User: A lone phenylalanine sits among the strand residues at the site on my target, an AsnC/Lrp ligand binding domain-containing protein from unclassified Nitrososphaerota.

Target: MSKAFVLLNCDIGSHDTIIDELLTFKGVSYAHKTHGVYDIIVMLELSSQQELRIGIEKIRRMDALRSSLTLIVTKE

Starting nanobody: QVQLQESGGGLVQPGGSLRLSCAASGDTSNIFMVGWYRQAPGHQRELVAVKLRSGETFYTESVKGRFTISRDNARKMVYLQMNSLKPEDTAVYYCNALVEDLRYGSDYYDDYWGQGTQVTVSS

Modelled complex:
Amino acid sequence: MSKAFVLLNCDIGSHDTIIDELLTFKGVSYAHKTHGVYDIIVMLELSSQQELRIGIEKIRRMDALRSSLTLIVTKE
Amino acid sequence: QVQLQESGGGLVQPGGSLRLSCAASGDTSNIFMVGWYRQAPGHQRELVAVKLRSGETFYTESVKGRFTISRDNARKMVYLQMNSLKPEDTAVYYCNALVEDLRYGSDYYDDYWGQGTQVTVSS
């Protein structure tokens, strides 16, 4: 499995809506609120690096995101 | 290169507490995220807790309020304090680190693992 974490900042009050939508995405294992510099952490697990990049791009196109940081895991 | 070595596992009664330790060595200056995973027999390895360099933490739902991840940068240690342990917490626990991989530019991280420490919760 190929794995990535995506850290998100979002508009005030949109956390629950964004998390609900994220949990419908293919390969999203976890989507949770965080405390600190970022508002949400998402974990993706998909069968290939190509599917992983598609999933990351789908997340990045979501409305109400102010910023994102992607952490692609290169070793298993 | 980063090396991780877990310790502190053992046998504990339900309701008990245990603190897992993870010693990091090697080139630890670029560790971005540390975490704990666990694997019970017949199950896939699952994420338990992560802590980012910037301080953010995440816990899987089944351990929230009972487990605390912490990091001592001076001693190069990562800890998992486990309170109110239940039989379903029985697993091998693995320490994990994501390290910035500067060879590929931004957004790429290398995954390092310890060898695991057994936690058994039984009456």

Where do they meet?

Expert: All structures and outcomes here come from computation, not measurement, and real binding may differ. With sequential numbering along each chain, that phenylalanine is target Phe5, touched by binder Met33 and Leu98. CDR3 pairs its backbone with target Ile72 and Thr74, while CDR2 reaches the target loop around Val37.

User: Is D107E+D111E predicted to be the better binder?

Expert: Yes, predicted better, so it becomes the working design. In CDR3, Glu107 keeps its backbone bond to target Ile72 and adds a salt bridge to Arg60, plausibly through longer reach. Glu111 still pairs with target Lys3, though near negatively charged Glu76. Neither replacement is tested alone.

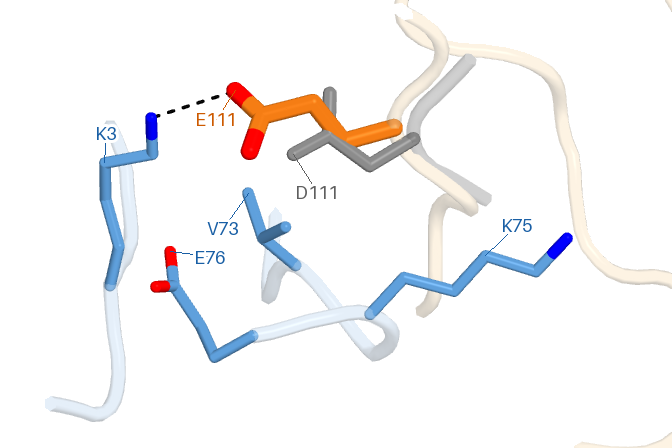
D111E beside target Lys3, Val73, Lys75 and Glu76, with the old side chain gray, the new orange and the target blue. In every panel, a dashed line is a polar contact in that particular model; the description keeps to bonds found in a majority of the models.

User: How does Y109N affect complex formation?

Expert: It is predicted to be disfavoured. This CDR3 position keeps its backbone bonds to target Ile72 and Thr74 but stops touching Leu71. That loss need not be the cause.

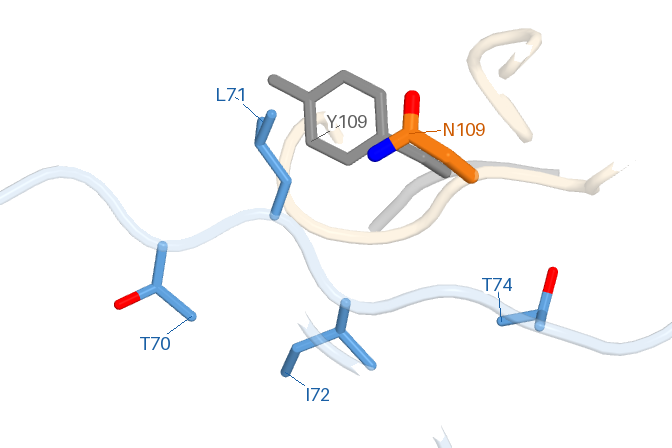
Y109N beside target Leu71, Ile72 and Thr74.

User: Is L52W an improvement or a regression?

Expert: A predicted regression. In CDR2, tryptophan keeps leucine's contact with target Leu7 and adds Thr34, but binder Phe32 loses target Leu69. The bulky ring may displace neighbouring packing.

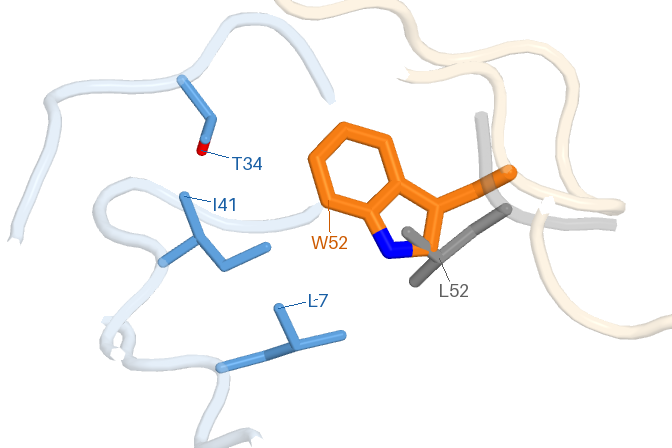
L52W beside target Leu7, Thr34 and Ile41.

User: Which way would Y109I move binding?

Expert: Downward, in the prediction. Isoleucine keeps the backbone bonds and extends its packing from target Leu71 to Ile72 and Val73. Despite further gains elsewhere, binder Glu107 loses its bridge to target Arg60, which may be the cost.

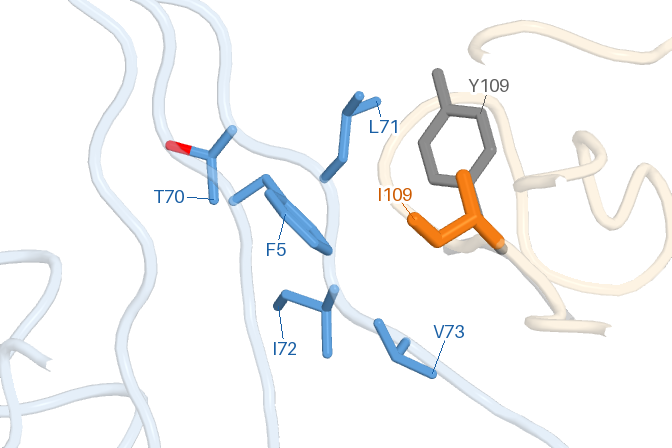
Y109I beside target Leu71, Ile72 and Val73.

User: True or false: F58S+D110N would favor binding.

Expert: True, by a large predicted margin, and both carry forward. In CDR2, Ser58 trades ring packing on target His32 and Ile41 for a hydrogen bond to Tyr38's backbone. In CDR3, Asn110 keeps the bond to target Thr74, adds one to its backbone and leaves Lys75. A smaller residue at 58 may let CDR2 settle differently, but this step cannot divide the credit.

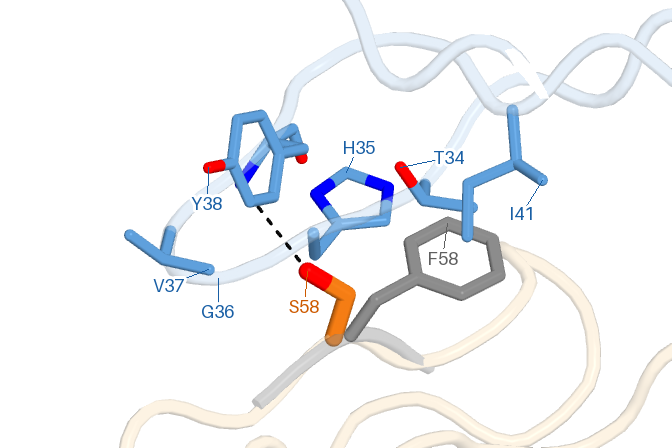
F58S near target Val37, Tyr38 and Ile41, with the old binder overlaid on the new pose.

User: Does E56F make a better binder?

Expert: No, predicted worse. Glutamate in CDR2 touches target Val37, whereas phenylalanine lies against Leu7, Thr34, Tyr38 and Ile41. Binder Thr57 also gains a backbone bond to target His35. The added contacts do not explain the decline.

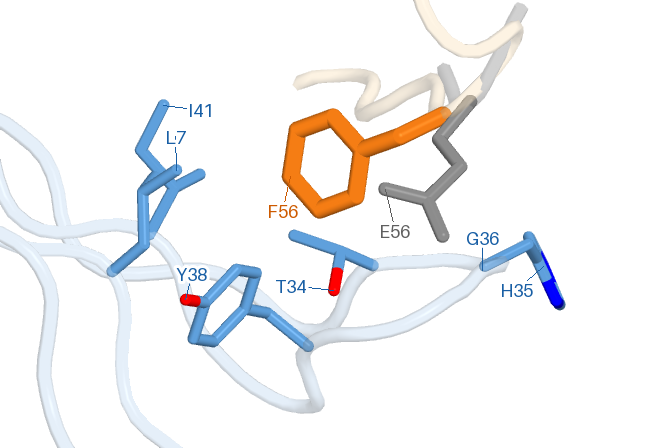
E56F near target Leu7, Thr34, Tyr38 and Ile41, with the old binder overlaid on the new pose.

User: What does S58Y do to complex formation?

Expert: It is predicted to be strongly disfavoured. Tyrosine hydrogen-bonds to target His32 and returns to the His32 and Ile41 packing that phenylalanine had, giving up serine's bond to Tyr38's backbone. This suggests a ring suits position 58 poorly.

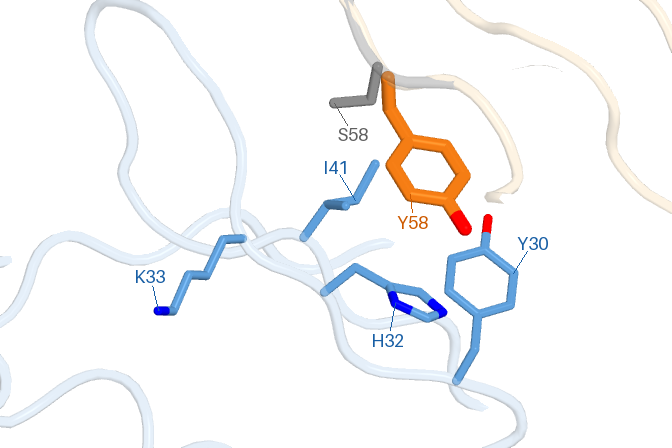
S58Y near target His32 and Ile41, with the old binder overlaid on the new pose.

User: Is L98P a gain or a setback?

Expert: A large predicted setback. Leucine in CDR3 rests on target Phe5 and Leu71, while proline only grazes Phe5. It probably leaves this hydrophobic patch poorly covered and may also constrain the loop.

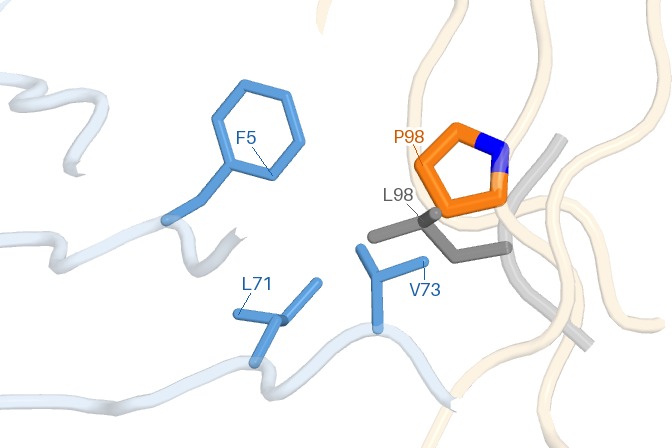
L98P beside target Phe5, Leu71 and Val73.

User: Where would F32Y+E111D take binding?

Expert: Sharply downward, as modelled. In CDR1, Tyr32 touches target Leu69 and Leu71 just as phenylalanine does. Asp111 retains the bridge to target Lys3 and adds Val73. With these contacts preserved, the drop is unexplained and cannot be pinned on either replacement.

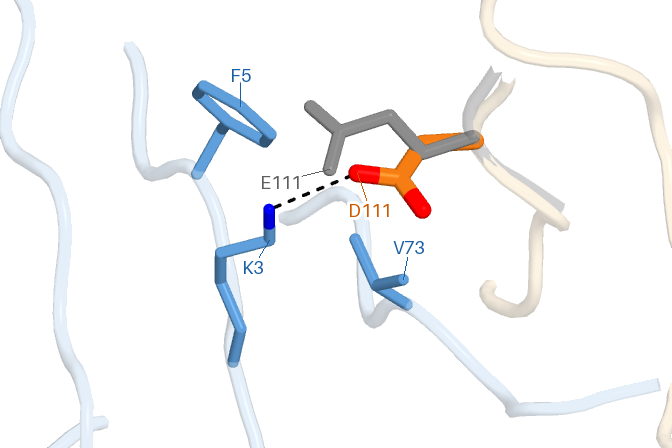
E111D beside target Lys3, Phe5 and Val73.

User: True or false: L52Y+Y104V would favor binding.

Expert: False; it is expected to disfavor binding. Leu52 only brushes target Tyr38 and Leu69, whereas tyrosine packs against Leu7, Val37 and Tyr38. In CDR3, Val104 loses tyrosine's contact with target Thr74. Either change could be responsible, though tryptophan at 52 also fares worse.

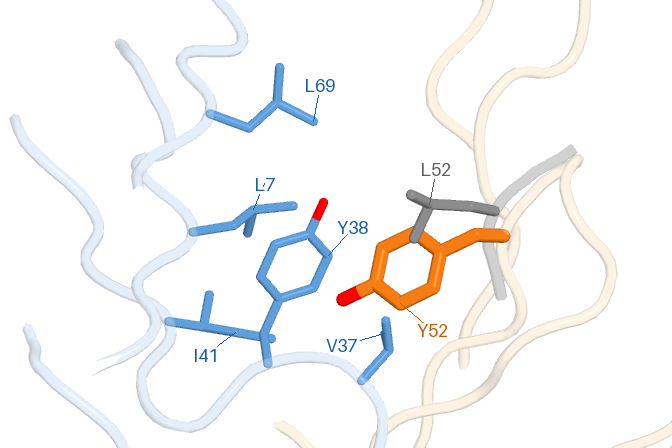
L52Y beside target Leu7, Val37 and Tyr38.

User: Is Y109G predicted to bind better?

Expert: No, predicted comparable, so Tyr109 stays. Glycine loses target Leu71 but keeps the backbone bonds to Ile72 and Thr74, while binder Glu56 gains contacts with target Thr34 and Tyr38. The ring therefore seems dispensable, and lost Leu71 packing alone cannot explain asparagine's result.

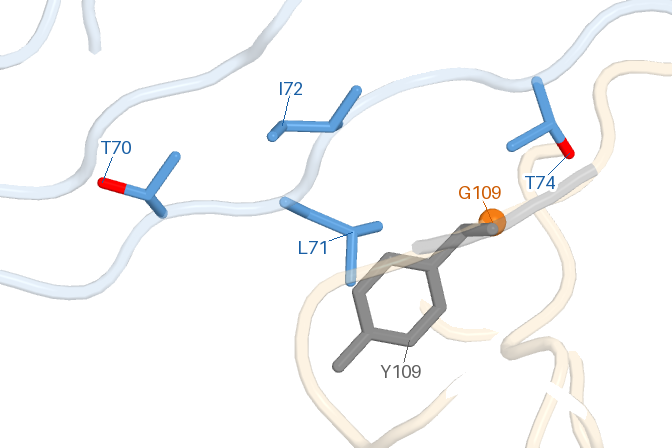
Y109G beside target Leu71, Ile72 and Thr74.

User: How does complex formation fare with Y108F+E111P?

Expert: It is predicted to be heavily disfavoured, and the model cannot place the binder reliably. In the working design, CDR3's Tyr108 hydrogen-bonds to target Arg53 and touches Ile72 and Thr74, while Glu111 pairs with Lys3. The replacements remove both the hydroxyl and the charge, and either loss could matter.

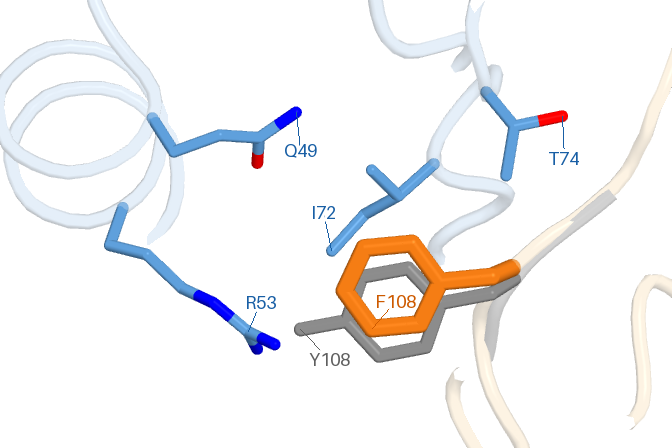
Y108F with target Arg53, Ile72 and Thr74.

User: Is E56D an improvement or a regression?

Expert: A large predicted improvement, and it joins the working design. Where glutamate touches only target Val37, aspartate nestles against His35, Gly36 and Val37 and hydrogen-bonds to the backbone of Val37 and Tyr38. Binder Leu52, Thr57 and Ser58 also gain contacts along this loop. The same charge on a shorter side chain seems to draw CDR2 closer.

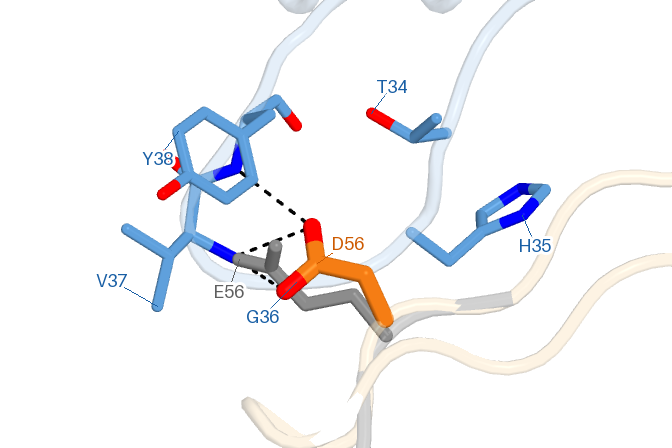
E56D against target His35, Gly36, Val37 and Tyr38, with the old binder overlaid on the new pose.

User: In what direction would F32E move binding?

Expert: Predicted binding stays about level, and Phe32 remains. Glutamate keeps contact with target Leu71 and loses Leu7, so an aromatic ring appears unnecessary here.

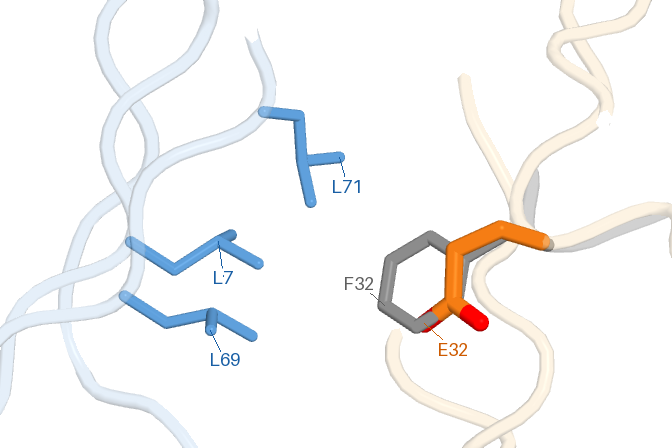
F32E beside target Leu7, Leu69 and Leu71.

User: True or false: F32R+S58A would favor binding.

Expert: False; it is predicted to disfavor binding strongly. Arg32 keeps target Leu71 and loses Leu7, as the tolerated glutamate does. Ala58 still touches target Thr34 but cannot make serine's current hydrogen bonds to Tyr30 and the Lys33 backbone. Binder framework residues Tyr37 and Leu47 also lose target Met43. The missing hydroxyl is a plausible cause, though arginine's charge could contribute.

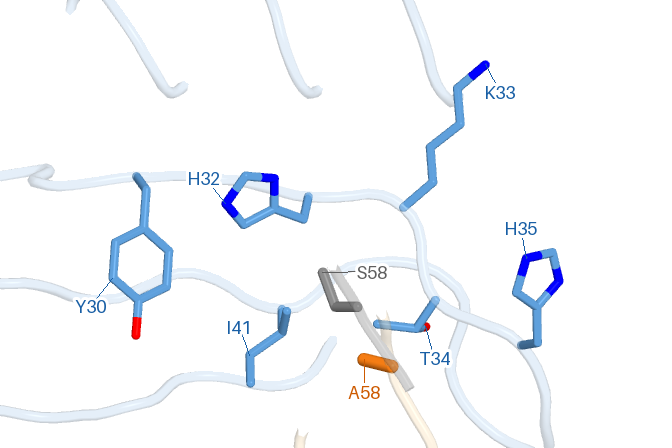
S58A beside target Tyr30, Lys33 and Thr34.

User: Is D56E+E111D the better binder?

Expert: No, predicted worse. Glu56 keeps the bond to target Val37's backbone but loses the one to Tyr38, and binder Leu52 loses Tyr38 too. Asp111 still pairs with target Lys3. This fits the preference for aspartate at 56, without isolating position 111.

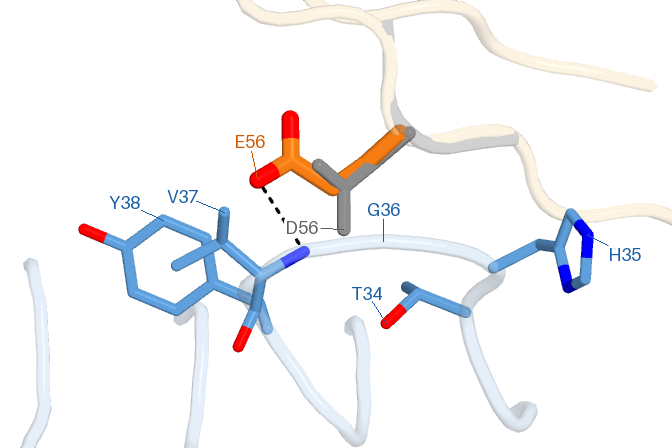
D56E beside target His35, Gly36, Val37 and Tyr38.

User: Which design comes out best, and what does this target want?

Expert: The best carries E56D+F58S+D107E+D110N+D111E and is predicted to bind far better than the start, with a confidently modelled interface.

Final nanobody: QVQLQESGGGLVQPGGSLRLSCAASGDTSNIFMVGWYRQAPGHQRELVAVKLRSGDTSYTESVKGRFTISRDNARKMVYLQMNSLKPEDTAVYYCNALVEDLRYGSEYYNEYWGQGTQVTVSS

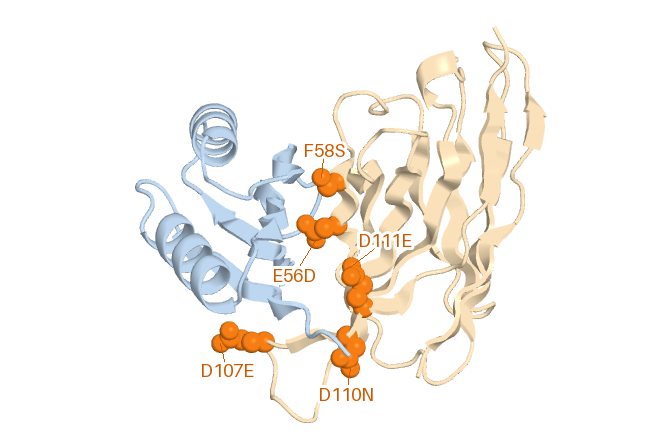
The final complex, with the target pale blue, the binder pale orange and side chains that differ from the start as orange spheres.

The predictions favor short polar side chains in CDR2: Asp56 bonding to the target's Val37 and Tyr38 backbone, and Ser58 to Tyr30 and the Lys33 backbone. In CDR3, they favor hydrophobic Leu98 over target Phe5 and backbone pairing from positions 107 and 109 to target Ile72 and Thr74. Tyr108, Asn110 at target Thr74 and Glu111 at target Lys3 complete that edge, though their individual contributions are untested.

They disfavor aromatic rings at binder positions 52, 56 and 58, proline at 98, and asparagine or isoleucine at 109, although glycine at 109 and glutamate at 32 are tolerated. Extra packing alone does not reliably improve predicted binding here.